The target is a DUF6950 domain-containing protein from Rhizobiaceae, and the sequence shown may be only one domain of it.

Target sequence: MLETFLAEASRSPLIWGVNDCAMMLANWWMHRHGVDPALHLRGVYSTELECLALVGGSGGILALVDQIASRTGARPVAYPIAGDIGVIEVHGQQFAAIMAPTGRWMVKASRGMAGYRCGHLKAWSV

The site is a long, mixed surface. One helix supplies F5, E8 and A9 and ends near R11, and a loop carries S12, P13, I15, V18 and N19. A second helix offers M24, N27, M30 and H31, followed by a loop with G34, D36 and P37. L39 and H40 form a greasy and aromatic patch beside them, with R42 to S46, R71 and R111 around the edges.

The binder is a 90-residue minibinder built mostly from helices.

Starting binder: QKFFEVSKEQLKLYKRNGRLLRYLGEKGAKGKESEKELEKKFKEFKKVAKELIKEAKKEGSEYLKRAFEIQLKRYPKPEDIAEQYLKLVQ

Predicted starting complex, target first:
């Protein structure tokens, strides 16, 4: 399930408001648990600029993901495993990510996925 | 593995799907919209989601196809969308 999800996300284009960096995590939660944790955000933004405004208004990617995770009942974890979600920081920039079986944090990019072997600001069990 | 492309038509459907979800969530949760109007919008939501599934299948995107299939399965009535919306906005 996880490997197939990540492989297909990697070959999909980035569509703001559908499968972007943050929405990929919501889609993964939906695959695993059958509820959409970001339903209230569907249709709110459809461009990069609109997404950046939403993220900024929420206080950043960590604040946004943390709020959604709290309302959804996602359990925070100190030692994430494959399939868990998190927020990482790379070169001063925050990214929403999914932990791959390889031990890398996978981030949706416009063409494919970027993988980072790094720590996390926060992670949640999925 | 081939990188799939998204048509202008598909982008319009994605935007419409999102707007319908938001309408059904907000208006259903507030209770001001008639049952007939909510049912009409819900039928449109299902139609758009089915078209998105068809387009995702045509492009070979199992990831997007399954996302919309899950939405159809998990929210069989407009009330289900409103209930989820309320949980997320407190």
């Amino acid at each position: 399930m996880l490997e197939t999800f990540l492989a297909e996300a990697s070959r999909s284009p980035l569509i703001w408001g559908v499968n972007d960096c943050a929405m990929m995590l919501a889609n993964w939660w939906m695959h695993r648990h059958g509820v959409d944790p970001a339903l209230h955000l569907r249709g709110v933004y459809s461009t990069e600029l609109e997404c950046l405004a939403l993220v900024g208004g929420s206080g950043g990617i960590l604040a946004l993901v943390d709020q959604i995770a709290s309302r959804t009942g996602a359990r925070p974890v100190a030692y994430p495993i494959a399939g868990d979600i998190g927020v990482i920081e790379v070169h001063g920039q925050q990214f929403a990510a999914i932990m791959a079986p390889t031990g890398r944090w996978m981030v949706k990019a416009s063409r494919g996925m970027a993988g980072y072997r790094c720590g996390h600001l926060k992670a949640w069990s999925v | 593995q081939k990188f799939f492309e998204v048509s202008k038509e598909q982008l319009k459907l994605y935007k419409r799907n999102g707007r319908l979800l938001r309408y059904l969530g907000e208006k259903g949760a507030k209770g001001k919209e008639s049952e007939k109007e909510l049912e009409k919008k819900f039928k449109e939501f299902k139609k758009v989601a089915k078209e998105l599934i068809k387009e995702a299948k045509k492009e070979g995107s199992e990831y997007l196809k399954r996302a919309f299939e899950i939405q159809l399965k998990r929210y069989p009535k407009p009330e289900d969308i409103a209930e989820q919306y309320l949980k997320l906005v407190q």

Its first loop lies along R11 to P13, helix 1 runs past I15 and V18, and helices 3 and 4 cover the region from F5 to H40. All the structures and binding outcomes described here come from computation; none has been measured. Each variant is compared with the working design, the best binder so far, which at first is the starting binder.

### Variant 1: L88Q

L88 sits on helix 4 of the binder. Its side chain rests against the target's P37, L39 and H40, while its backbone hydrogen-bonds to R71. The swap puts a polar amide where there was a greasy side chain.

Applied to this binder, L88Q is predicted to be strongly detrimental to binding the target, so the working design stays as it is. The model finds no placement it trusts, so there are no new contacts to read. A likely reason is that glutamine's polar end is a poor partner for a greasy patch.

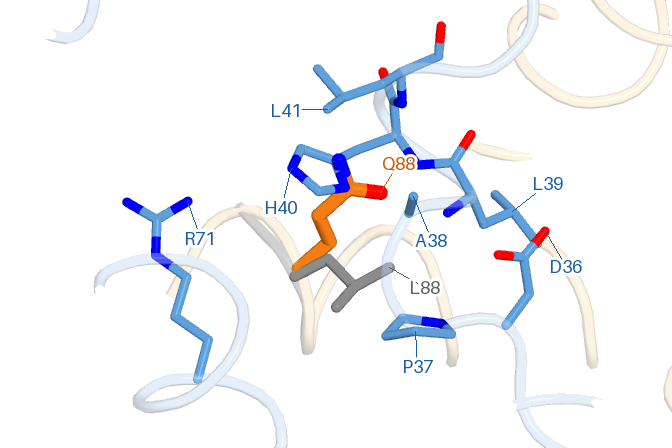
Close-up of L88Q laid onto the earlier design's pose, with the old side chain in gray, the new one in orange and target residues including P37, L39, H40 and R71 in blue. Here and below, any dashes link polar atoms that lie close in one sampled model; only those that persist from model to model count as bonds in the text.

### Variant 2: F4P

F4 lies in the binder's first loop. Its ring rests on the target's S12 and P13, and its backbone pairs with the backbone of R11 through a hydrogen bond. The swap brings in proline, whose side chain closes back onto the backbone.

Within the binder, the F4P change sharply decreases its predicted affinity for the target, and it is not kept. The predicted pose is too uncertain to give contacts. Proline's rigid backbone probably suits this loop badly, since the loop meets R11 through its backbone.

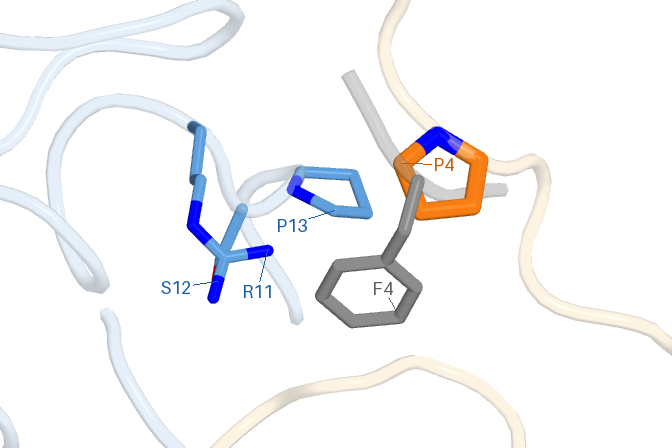
Close-up of F4P beside target residues R11, S12 and P13.

### Variant 3: Y75H

Y75 sits in the loop between helices 3 and 4. Its side chain hydrogen-bonds to the backbone of the target's D36 and lies against L39. The swap exchanges one aromatic ring for a smaller, more polar one.

The predicted effect of Y75H on target engagement is a large reduction relative to the working design, which remains unchanged. No reliable pose emerges for the new side chain. Histidine is smaller and lacks tyrosine's hydroxyl, so it may not be able to replace both contacts.

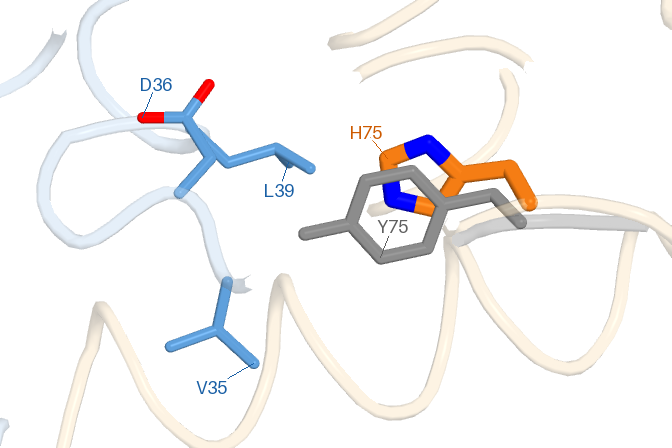
Close-up of Y75H laid onto the earlier design's pose, with target residues V35, D36 and L39.

### Variant 4: Y85T

Y85, on helix 4, lays its ring against the target's L39 and H40. Threonine is much smaller and has no ring.

Y85T weakens predicted binding by a wide margin, and the working design stands. The model cannot place this variant with confidence. The likely cost is the aromatic surface that covers L39 and H40, which threonine is too small to replace.

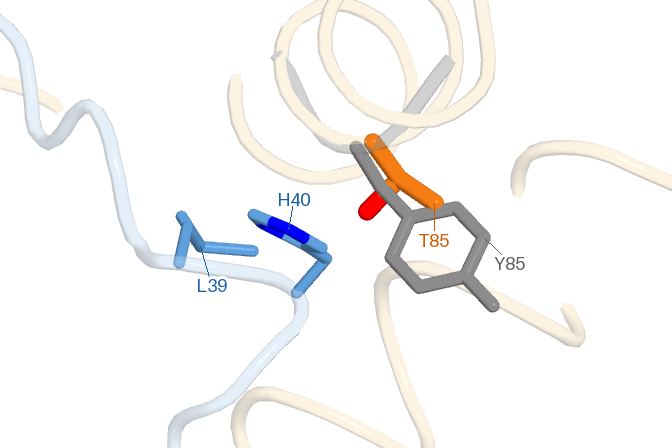
Close-up of Y85T laid onto the earlier design's pose, with target residues L39 and H40.

### Variant 5: I70V

I70 is on helix 3, tucked against the target's M30, H31 and G34. Valine has the same greasy, branched character but is one carbon shorter.

Applied to this binder, I70V is predicted to be highly detrimental to binding the target, so isoleucine stays. Again the model offers no dependable pose. The shorter side chain may leave a gap beside M30 and H31, though so small a trim does not obviously explain so large a drop.

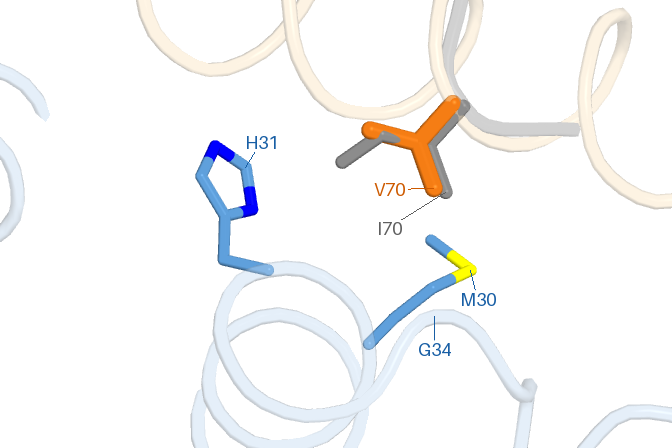
Close-up of I70V laid onto the earlier design's pose, with target residues M30, H31 and G34.

### Variant 6: L11G

L11, on helix 1, only grazes the target's I15. The swap removes its side chain entirely.

Within the binder, the L11G change decreases its predicted affinity for the target, a plain loss rather than a large one, and it is dropped. G11 keeps no steady contact with the target, although L21 now rests on L39. Glycine is flexible and tends to loosen helices, which may matter here as much as the lost greasy side chain.

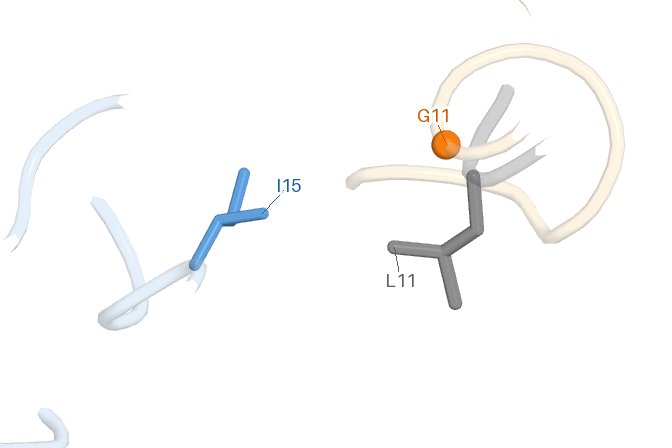
Close-up of L11G beside target residue I15.

### Variant 7: Q1Y

Q1, at the start of the binder's first loop, lies against the target's R11. Tyrosine offers a larger, aromatic side chain that can still hydrogen-bond.

The predicted effect of Q1Y on target engagement is a plain reduction relative to the working design, which keeps Q1. Yet Y1 still rests on R11 and adds a side-chain hydrogen bond to that residue's backbone. The contacts do not explain the loss; they show only that an extra hydrogen bond does not guarantee a better prediction.

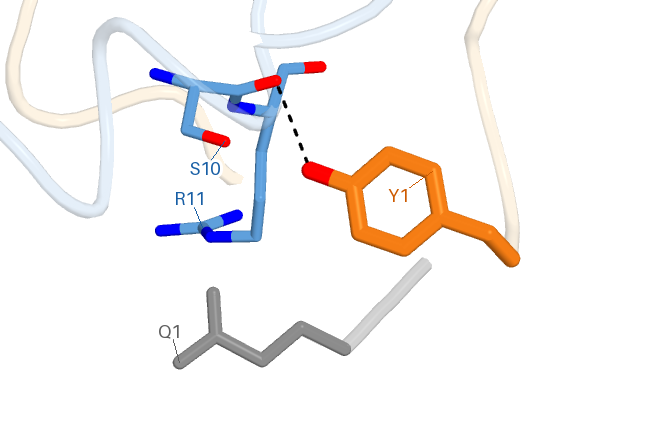
Close-up of Q1Y, with the old binder laid onto the new pose and target residues S10 and R11.

### Variant 8: Y85E

This swap returns to Y85, whose ring covers the target's L39 and H40. Glutamate replaces the ring with a flexible, negatively charged chain.

Y85E weakens predicted binding severely, and the working design is unchanged. The model does not settle on a credible pose. As with threonine at this position, the aromatic surface is gone, and a charge beside L39 is unlikely to make up for it.

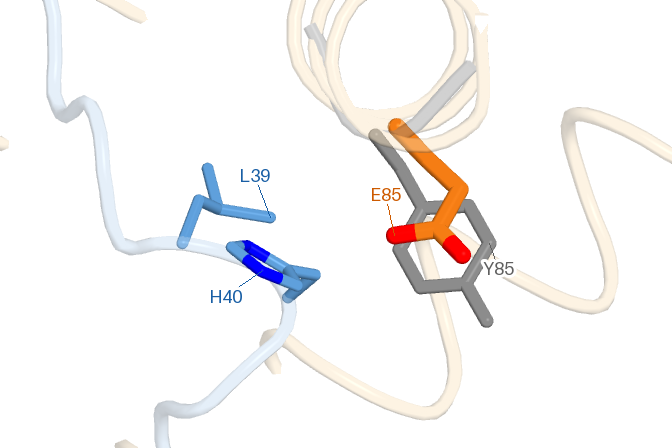
Close-up of Y85E laid onto the earlier design's pose, with target residues L39 and H40.

### Variant 9: F4V

This swap returns to F4, which rests on the target's S12 and P13 and pairs with R11 backbone to backbone. Valine is greasy too, but smaller and without a ring.

Applied to this binder, F4V is predicted to be highly beneficial for binding the target, and it becomes part of the working design. V4 keeps the backbone pairing with R11 but gives up the contacts with S12 and P13. Elsewhere, E5 forms a salt bridge with R111, L21 reaches L39, and Y63 hydrogen-bonds to the backbone of M1. In exchange, Y63 loses its contacts with N19 and N27, and Y75 leaves L39. The slimmer side chain may let the loop settle so that E5 can meet the opposite charge on R111.

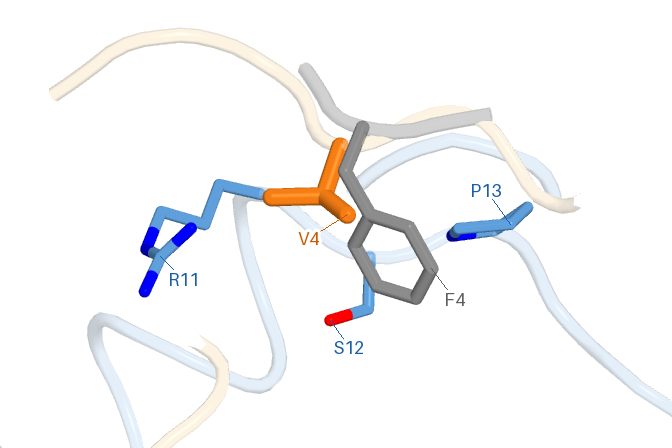
Close-up of F4V beside target residues R11, S12 and P13.

### Variant 10: Y63R

In the working design, now carrying F4V, Y63 sits on helix 3 against the target's T4, F5, E8 and H31. Its side chain hydrogen-bonds to T4 and to the backbone of M1, and its own backbone bonds to E8. Arginine is long and positively charged, with no aromatic ring.

Within the binder, the Y63R change greatly decreases its predicted affinity for the target, so Y63 stays. No trustworthy pose results. Arginine's charge might have suited E8, but it apparently does not make up for losing a ring that touches so many neighbors.

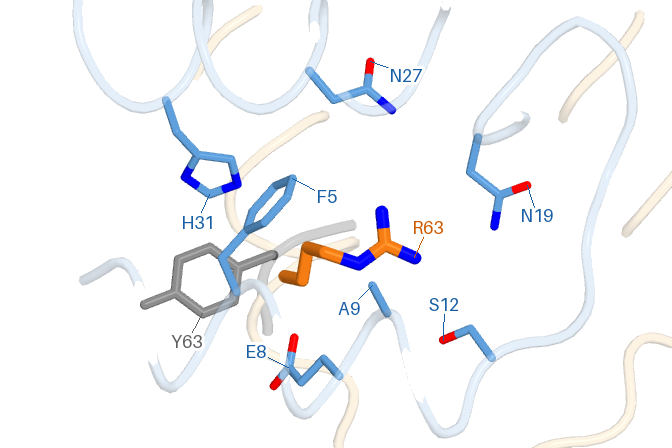
Close-up of Y63R beside target residues including F5, E8, N19, N27 and H31.

### Variant 11: L88V

L88 still rests on the target's P37, L39 and H40, with its backbone bonded to R71. This swap keeps the greasy character but shortens the side chain.

The predicted effect of L88V on target engagement is a large reduction relative to the working design, which keeps leucine. V88 holds on to P37, H40 and the R71 bond but no longer touches L39. Farther away, K2 gains a backbone hydrogen bond to R11, while R22 loses its bond to the backbone of G43, and the backbones of G60 and E62 lose theirs to R11 and E8. Valine is probably too short to fill the space at L39.

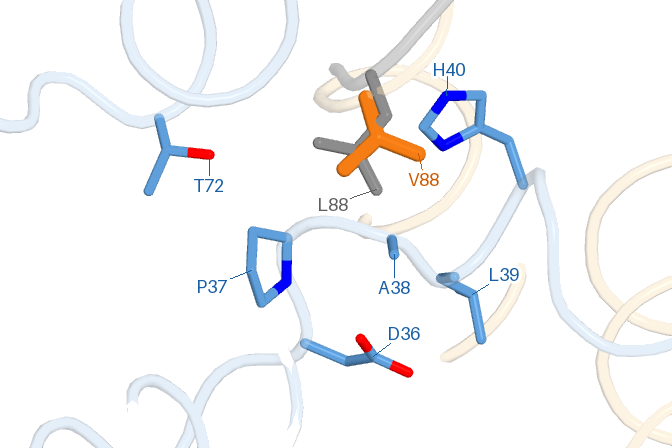
Close-up of L88V beside target residues including P37, L39 and H40.

### Variant 12: G60E

G60 lies in the loop just before helix 3, where its backbone hydrogen-bonds to the target's R11. The swap adds a long, negatively charged side chain to a residue that had none.

G60E weakens predicted binding by a large margin and is not carried forward. E60 keeps the backbone bond to R11, and Y75 returns to L39. However, R22 loses its bond to the backbone of G43, Y63 its bond to T4, and L64 its backbone bond to E8. Glycine allows backbone shapes that other residues resist, so glutamate may strain this loop.

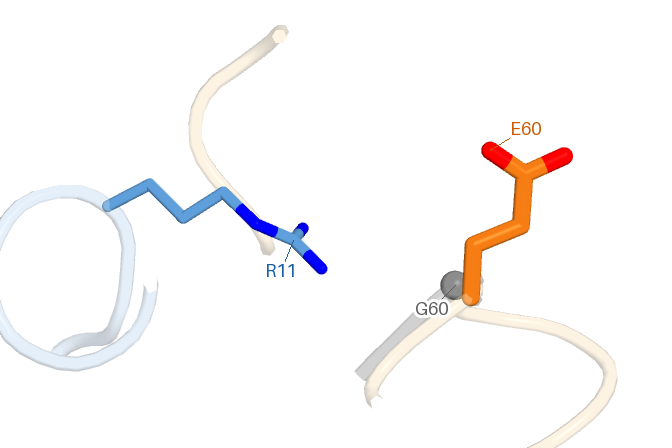
Close-up of G60E beside target residue R11.

### Variant 13: R74K

R74, near the end of helix 3, rests against the target's G34. Lysine keeps the positive charge but has a narrower end group.

Applied to this binder, R74K is predicted to be strongly detrimental to binding the target, and arginine stays. K74 makes only glancing contact with G34 and V35. Y75 regains L39, but the hydrogen bonds from R22 to G43, Y63 to T4 and L64 to E8 disappear. Since both residues are positive, charge alone is evidently not enough; arginine's broader end group probably covers G34 better.

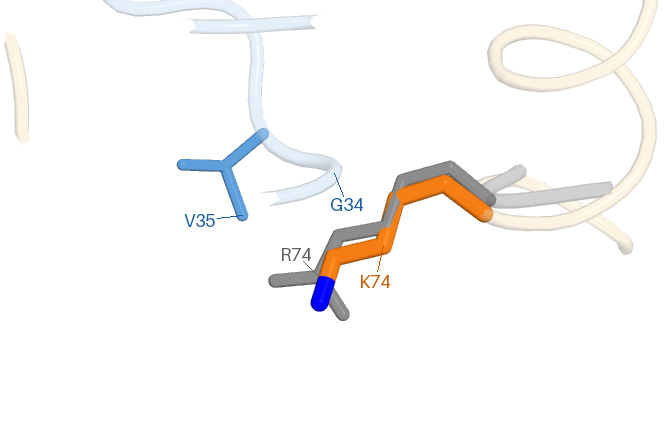
Close-up of R74K beside target residues G34 and V35.

### Variant 14: Q84K

Q84, on helix 4, hydrogen-bonds through its side chain to the backbone of the target's D36 and lies against L39. Lysine is longer and carries a positive charge.

Within the binder, the Q84K change greatly decreases its predicted affinity for the target, and the working design stays put. The model gives no firm pose. Lysine's charge might be expected to suit D36, but it may sit poorly beside greasy L39.

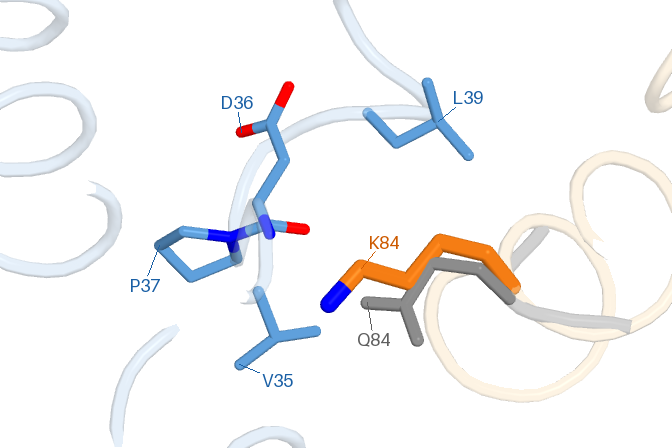
Close-up of Q84K laid onto the earlier design's pose, with target residues including D36, P37 and L39.

### Variant 15: Q84H

The same residue, Q84, with its bond to the D36 backbone and its contact with L39, now becomes histidine, a compact ring that can also hydrogen-bond.

The predicted effect of Q84H on target engagement is a plain improvement over the working design, which now carries F4V + Q84H. H84 keeps the hydrogen bond to the D36 backbone and the contact with L39, and it also rests on D36 itself. Y75 returns to L39 as well. The flat ring likely offers more surface here without giving up the polar contact.

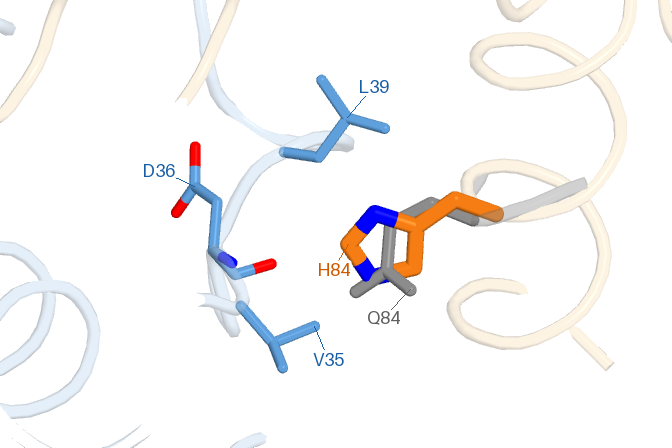
Close-up of Q84H beside target residues V35, D36 and L39.

### Variant 16: A67N

A67, on helix 3, only brushes the target's M30 and H31. Asparagine is larger and brings a polar amide.

A67N improves predicted binding plainly, and it joins the working design. N67 rests on M30 and hydrogen-bonds to H31. K2 gains a backbone bond to R11, and Y63 touches A9 and N19, while the backbone bonds from E62, Y63 and L64 to E8 are lost. The likely gain is a polar partner for H31, which alanine cannot provide.

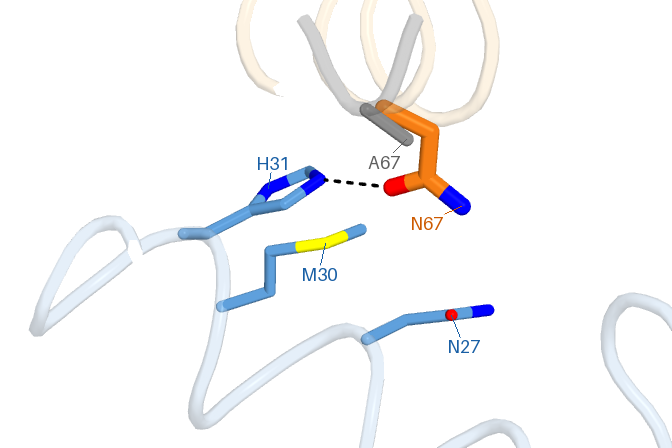
Close-up of A67N beside target residues N27, M30 and H31.

### The best design

The best design overall carries F4V + Q84H + A67N. It is predicted to bind far better than the starting binder, and its modelled interface is confident.

Final binder: QKFVEVSKEQLKLYKRNGRLLRYLGEKGAKGKESEKELEKKFKEFKKVAKELIKEAKKEGSEYLKRNFEIQLKRYPKPEDIAEHYLKLVQ

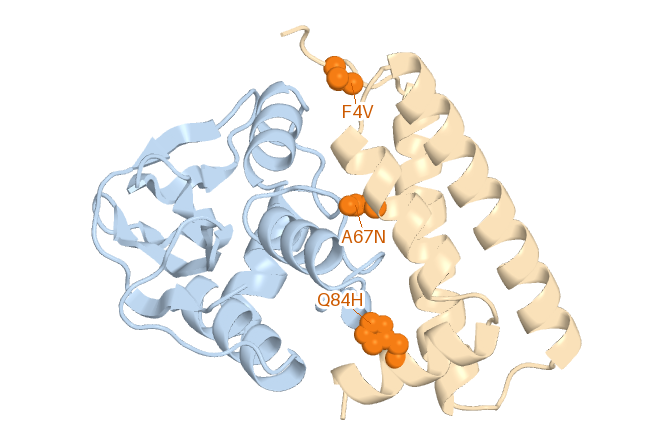
The whole final complex, with the target in pale blue, the binder in pale orange and the side chains that differ from the start shown as orange spheres.

### What this target wants from a binder

The predictions favor a close-fitting greasy and aromatic surface over the target's P37, L39 and H40. At position 88, leucine outperforms both polar glutamine and shorter valine. At 85, tyrosine outperforms threonine and glutamate, so the ring seems to matter. At 75, tyrosine is favored over histidine, the only alternative tried.

Beside that patch, position 84 wants a side chain that can bond to the D36 backbone and still lie against L39. Histidine does best, glutamine is workable, and lysine is best avoided.

Along M30 and H31, isoleucine at 70 is favored over valine, and asparagine at 67 over alanine. Arginine at 74 beats lysine beside G34, and tyrosine at 63 beats arginine near F5 and E8.

In the first loop, position 4 favors a small greasy valine over phenylalanine, and proline is the one to avoid. The salt bridge between E5 and R111 appears along with valine, but no variant tests it alone. Glycine at 60 is worth keeping, as is leucine at 11, where glycine does worse. Q1 is favored over tyrosine for reasons the contacts do not reveal.

The broader lesson is to match shape and character together: a similar residue can still fail, and an added contact is not always a gain.